Designing a minibinder against a Nesterenkonia phosphatase

The target is a low molecular weight phosphatase family protein from an unclassified Nesterenkonia.

Target sequence: MADQFTILTICTGNICRSPAMERLLAHRLAAAGNIRVRGAGVFAHDGEEMKEPMRRRVADYGADAEGTAGRQVDAALIDEADLILTATREHRRELLRHAPDAGHRIFTLREAARLMRTLTPGTLEAADAGQLATDRLAALVPLLDEARVSGVSGGSDDDILDPYMMGEDAYDESFAQLRAPIEELTAVIGV

Starting binder sequence: PLTPEEKEMLEYLVDIPEIYMRRRAALEEAGDEEAEERDRELFMRIFREEMRRFVRMIEKRLQQ

All structures and binding effects described here are predicted by computation, and none has been measured in a laboratory.

1. What happens when the starting binder takes Arg38His and Val55Ile, both in its second helix? Result: The candidate ranks better and becomes the reference, the design that later candidates build on and are compared with. Arg38 lay against the target's His98, whereas His38 packs and hydrogen bonds with the target's Glu94 and Arg97. Histidine can both donate and accept hydrogen bonds, which may suit this oppositely charged pair. Position 55 stays off the interface, so His38 is the likelier cause, though the substitutions are not tested separately.

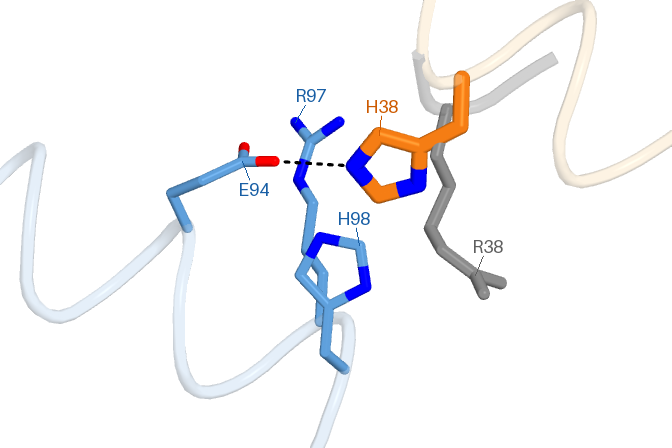
Arg38His is shown near the target's Glu94, Arg97 and His98, with the old side chain gray, the new one orange and target residues blue. Here and below, any dashes link polar atoms that lie close in one sampled model; the discussion ignores those that don't recur across predictions.

2. How does Arg53Lys, in the second helix, affect the design? Result: Predicted binding is stronger, and Lys53 is carried forward. Like arginine, lysine forms a salt bridge with the target's Asp162 and rests on Met166, but it gives up the packing and backbone hydrogen bond with Asp162. The charge pairing survives, yet these contacts do not explain the gain.

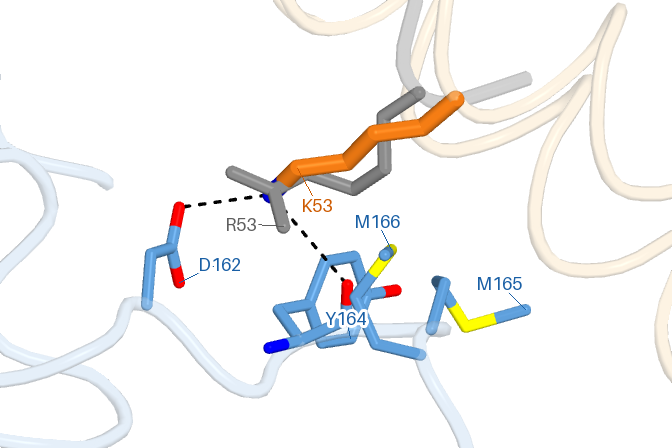
Arg53Lys is shown with the target's Asp162, Tyr164, Met165 and Met166.

3. What comes of combining Ile19Ala in the first helix with Leu42Thr in the second? Result: The candidate ranks far worse and is set aside. In the reference, both original side chains press on the target's Phe43, and Ile19 also reaches His45. With the smaller replacements, the model cannot place the binder reliably. Stripping hydrophobic bulk from around the Phe43 ring is a plausible cause, although the share of each substitution is unknown.

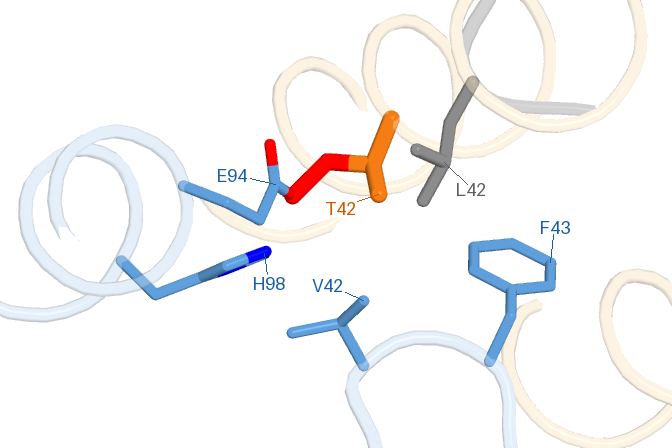
Leu42Thr is shown with the target's Val42, Phe43, Glu94 and His98.

4. What is the effect of Asp15Glu in the first helix together with Glu50Gly in the second? Result: The pair is predicted to be helpful, and both enter the reference. The longer Glu15 reaches the target's His45, packing and hydrogen bonding with it, although its negative charge, like that of Asp15, lies near the target's Glu48. Gly50 makes no lasting contact but removes an acid that sat close to the target's Asp162. The added bond, the relieved repulsion or both could account for the gain.

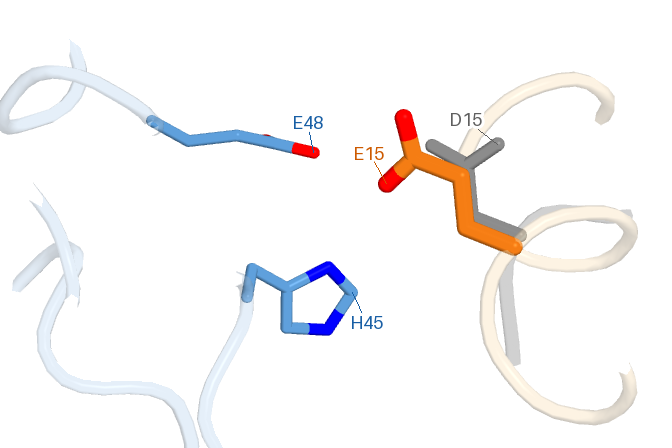
Asp15Glu is shown with the target's His45 and Glu48.

5. How does the binder fare with Met9Gln and Tyr12Asp in its first helix? Result: Predicted binding is about the same, so the reference stays. Gln9 keeps methionine's contact with the target's Met165 and adds a hydrogen bond to its backbone. Asp12 gives up tyrosine's packing on the target's His45, forms a salt bridge with Lys51 and lies against Tyr164 and Met165. Meanwhile, the binder's Glu15 loses its hydrogen bond to His45, and Ile16 leaves the target's Phe43. Gains and losses appear to cancel.

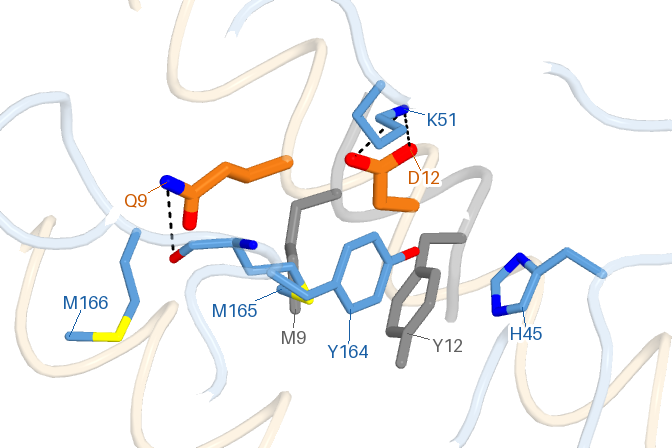
Tyr12Asp and Met9Gln are shown with the target's His45, Lys51, Tyr164, Met165 and Met166.

6. What does Ile19Val do on its own? Result: By the model, the candidate is far less likely to bind, and Ile19 is retained. Valine still touches the target's Phe43 but no longer reaches His45. It is only one carbon smaller, so the large penalty suggests a pocket that needs close filling. That also fits the outcome of the earlier candidate containing Ala19.

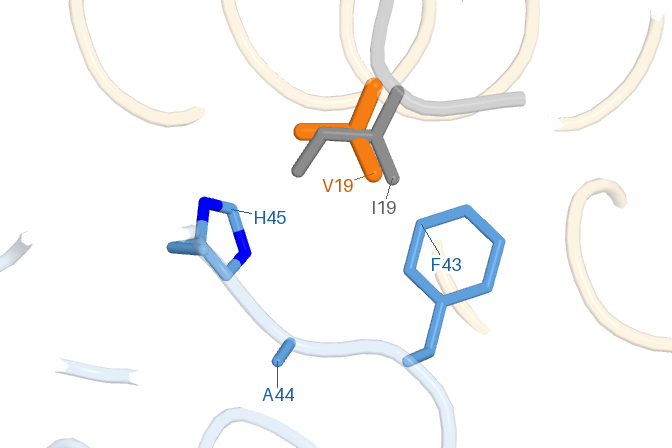
Ile19Val is shown with the target's Phe43, Ala44 and His45.

7. What follows from Glu8His in the first helix and Lys53Asp in the second? Result: The combination is predicted to be very harmful and is dropped. Glu8 formed a salt bridge with the target's Lys51, hydrogen bonded to Tyr164 and lay on Met165, while His8 holds none of these. Lys53 paired with the target's Asp162 and, in the current reference, bonded to the Tyr164 backbone. The binder now shifts, putting Asp53 beside the target's Glu90, Arg93 and Arg97. Its new salt bridges with those arginines apparently cannot make up for losing the original charge pairs.

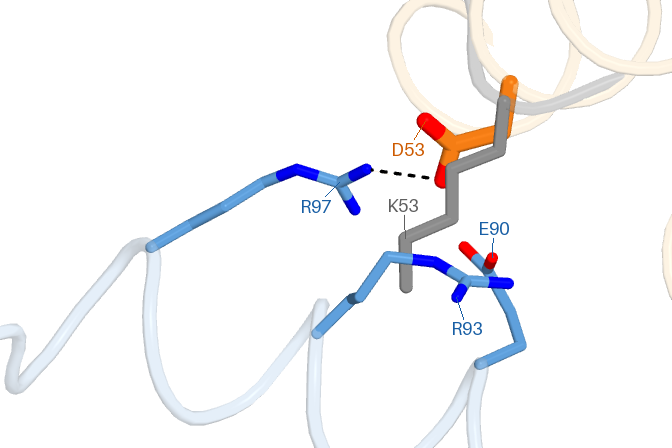
Lys53Asp is shown with the target's Glu90, Arg93 and Arg97, with the old binder laid onto the new pose.

8. How do Met57Thr and Lys60Glu, near the end of the second helix, change things? Result: The candidate ranks worse, and neither is kept. Met57 lay against the target's Met165, which the short threonine only grazes, and the binder's Glu8 loses its hydrogen bond to the target's Tyr164. Position 60 has no lasting contact in either form. Reduced hydrophobic packing is a reasonable explanation, but an effect of the charge reversal cannot be excluded.

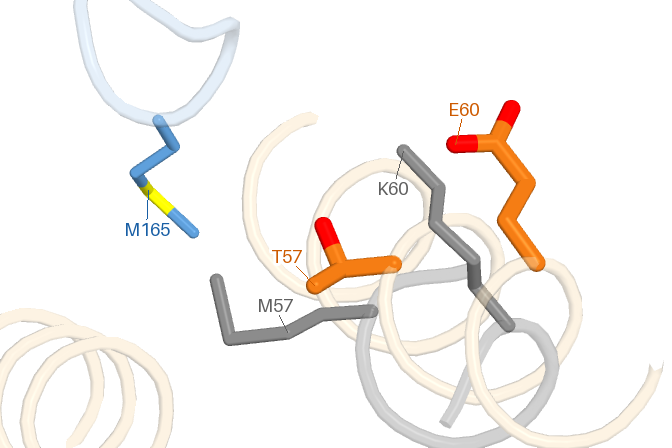
Met57Thr and Lys60Glu are shown with the target's Met165.

9. What happens with Glu15Asp and His38Phe together? Result: Predicted binding is much weaker, leaving the reference unchanged. Asp15 loses its hold on the target's His45 while remaining near the like-charged Glu48. Phe38 still packs against the target's Glu94 and Arg97, but its ring cannot hydrogen bond to them. Polar contacts disappear at both sites, and either loss could contribute.

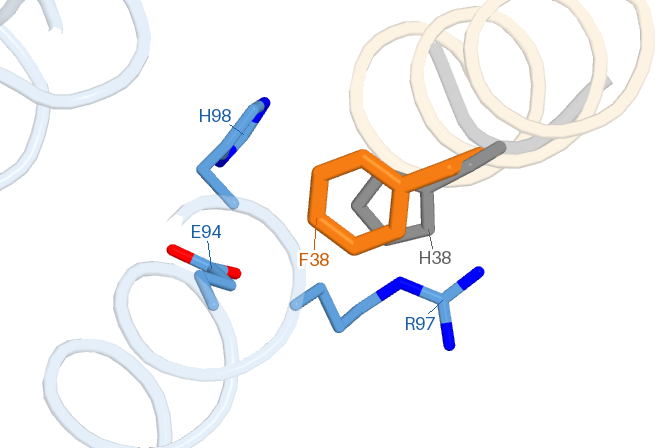
His38Phe is shown with the target's Glu94, Arg97 and His98.

10. What does Met9Gln do without a partner substitution? Result: It is predicted to be harmful, so Met9 stays. Glutamine still lies on the target's Met165, but without the backbone hydrogen bond seen in candidate 5. The binder's Met57 also comes away from Met165, and Glu8 loses its bond to the target's Tyr164. Methionine probably suits this nonpolar neighbor better, with Asp12 perhaps compensating in the earlier pairing.

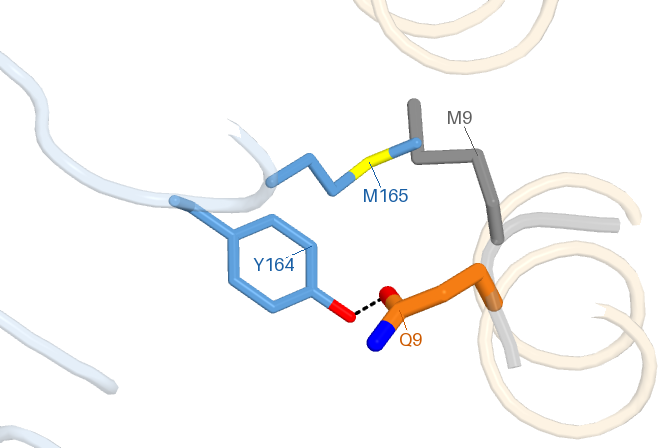
Met9Gln is shown with the target's Tyr164 and Met165.

11. How does the design respond to Glu15His with His38Ala? Result: It ranks worse, and the pair is discarded. His15 packs on the target's His45 and hydrogen bonds to Glu48 instead of His45, removing a like-charge encounter. Ala38 is too short to engage the target's Glu94 and Arg97, and the binder's Arg45 now lies near the similarly charged Arg97. The loss at position 38 may outweigh any benefit at 15, but their effects are not separated.

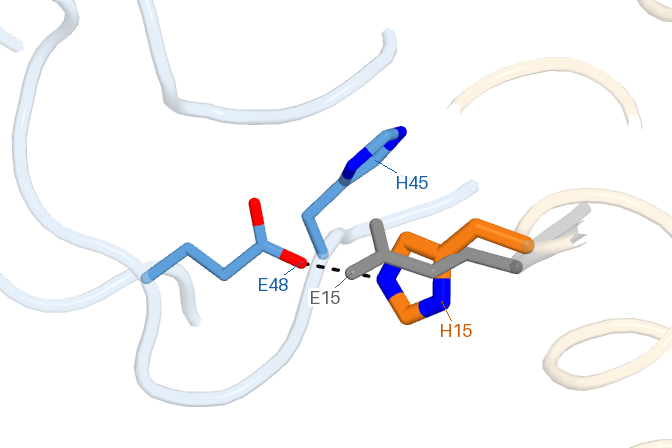
Glu15His is shown with the target's His45 and Glu48.

12. What is the outcome of Ile16Gln in the first helix? Result: The model makes this candidate less likely to bind, and Ile16 remains. Both side chains touch the target's Phe43, but a polar amide is probably a poorer partner for that aromatic ring than isoleucine's hydrocarbon. The binder's Glu8 also loses its hydrogen bond to the target's Tyr164.

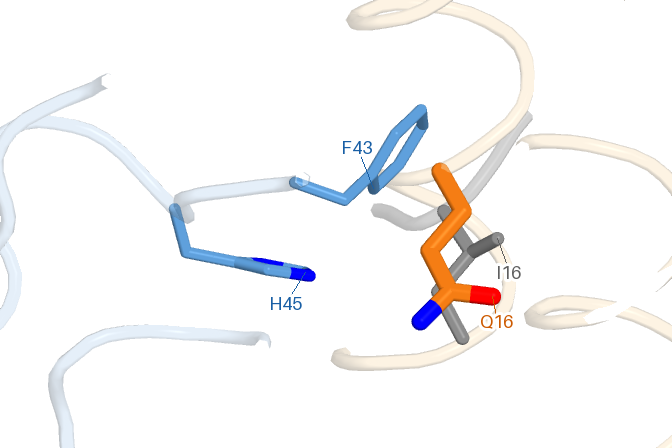
Ile16Gln is shown with the target's Phe43 and His45.

13. What do Ile16Thr and Lys53Phe do in combination? Result: The candidate ranks far worse and is not carried forward. Thr16 still meets the target's Phe43, though with a smaller, more polar side chain. Phe53 lies against the target's Met165 and Met166 but cannot reproduce lysine's salt bridge to Asp162 or its bond to the Tyr164 backbone. Both changes may cost something, consistent with candidates 7 and 12.

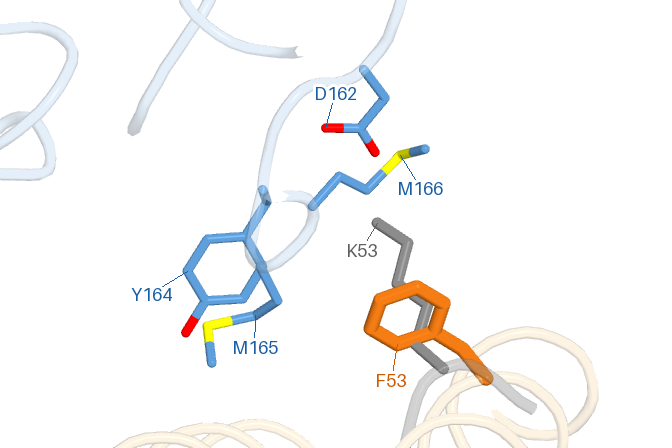
Lys53Phe is shown with the target's Asp162, Tyr164, Met165 and Met166.

14. How does Tyr12Asp fare alongside Met44Leu in the second helix? Result: The pair is predicted to be harmless but brings no clear gain, so the reference stands. Asp12 again trades packing on the target's His45 for a salt bridge with Lys51, and the binder again loses the contacts of Glu15 with His45 by hydrogen bond and of Ile16 with the target's Phe43. Position 44 stays off the interface. Tyrosine and aspartate seem to offer comparable arrangements at position 12.

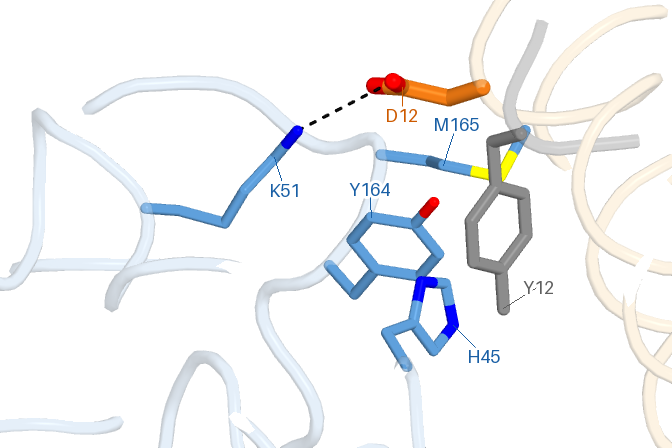
Tyr12Asp is shown with the target's His45, Lys51, Tyr164 and Met165.

15. What happens when Glu5Arg in the first helix accompanies His38Gln? Result: Predicted binding is far weaker, and both are left behind. Arg5 packs on the target's Met165, which Glu5 hardly reached, while the binder's Glu8 loses its bond to the target's Tyr164. Gln38 abandons the target's Glu94 and Arg97 and merely brushes His98. Polarity alone may be insufficient at position 38, though Arg5 could share responsibility.

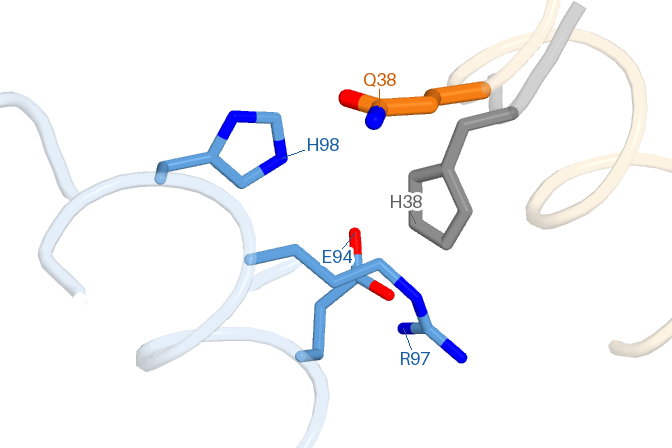
His38Gln is shown with the target's Glu94, Arg97 and His98.

16. What does Leu42Tyr do in the second helix? Result: It is predicted to be very harmful, and Leu42 is kept. Leucine nestles against the target's Phe43, whereas tyrosine leaves the model without a dependable binding arrangement. The larger ring and its hydroxyl may not fit. Together with the candidate containing the smaller Thr42, this suggests a need for leucine's size and nonpolar character.

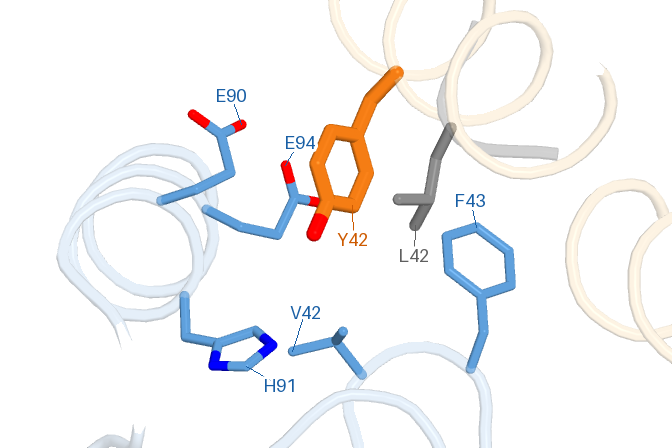
Leu42Tyr is shown with the target's Val42, Phe43, Glu90, His91 and Glu94.

17. What is the effect of Glu18Ala in the first helix? Result: The candidate ranks about the same and is not adopted. Neither side chain makes lasting contact with the target, which probably explains the indifference.

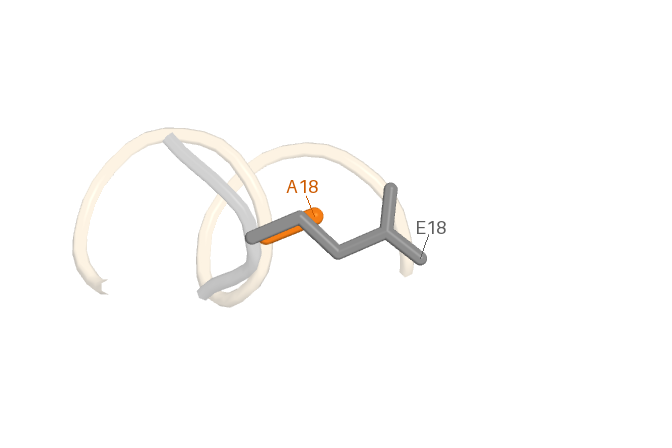
Glu18Ala is shown, with no target residue close enough to be drawn.

The best design overall is candidate 4, which carries Asp15Glu, Arg38His, Glu50Gly, Arg53Lys and Val55Ile. It ranks far better than the starting binder, and its interface is predicted with confidence.

Final binder sequence: PLTPEEKEMLEYLVEIPEIYMRRRAALEEAGDEEAEEHDRELFMRIFREGMRKFIRMIEKRLQQ

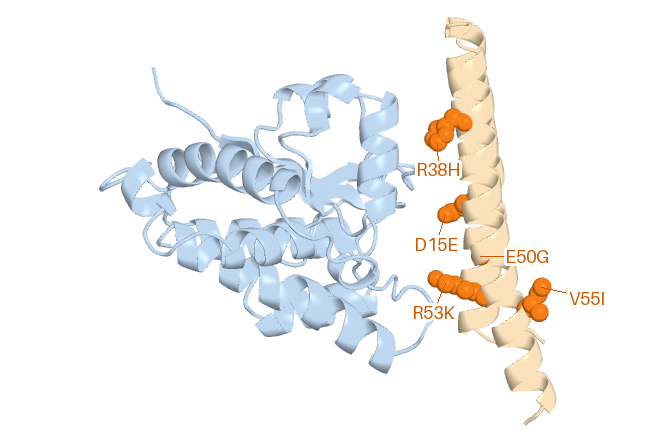
The whole final complex is shown with the target pale blue, the binder pale orange and side chains that differ from the start as orange spheres.

What does this target want from a binder? The predictions favor a close-fitting hydrophobic cluster around the target's Phe43, built from the binder's Ile16, Ile19 and Leu42 and supported by its own Phe43 and Ile46. Shrinking position 19, making 16 polar or putting tyrosine at 42 all weaken predicted binding. A second nonpolar patch, the target's Met165, appears best served by methionines at binder positions 9 and 57.

Around these patches, the predictions favor matched polar partners: Lys53 for the target's Asp162, His38 for Glu94 and Arg97, Glu15 for His45, and Glu8 for Lys51 and Tyr164. Apart from lysine's advantage over arginine, these preferences rest on paired substitutions and are less certain. The binder's Arg23 and Arg45 also engage the target's Gln72 and Glu90, respectively, but are never varied. Position 12 accepts tyrosine or aspartate in the combinations tried, and position 18 tolerates alanine. The predictions argue against removing the positive charge at 53 or the histidine at 38, and possibly against an acid at 50, next to the target's Asp162.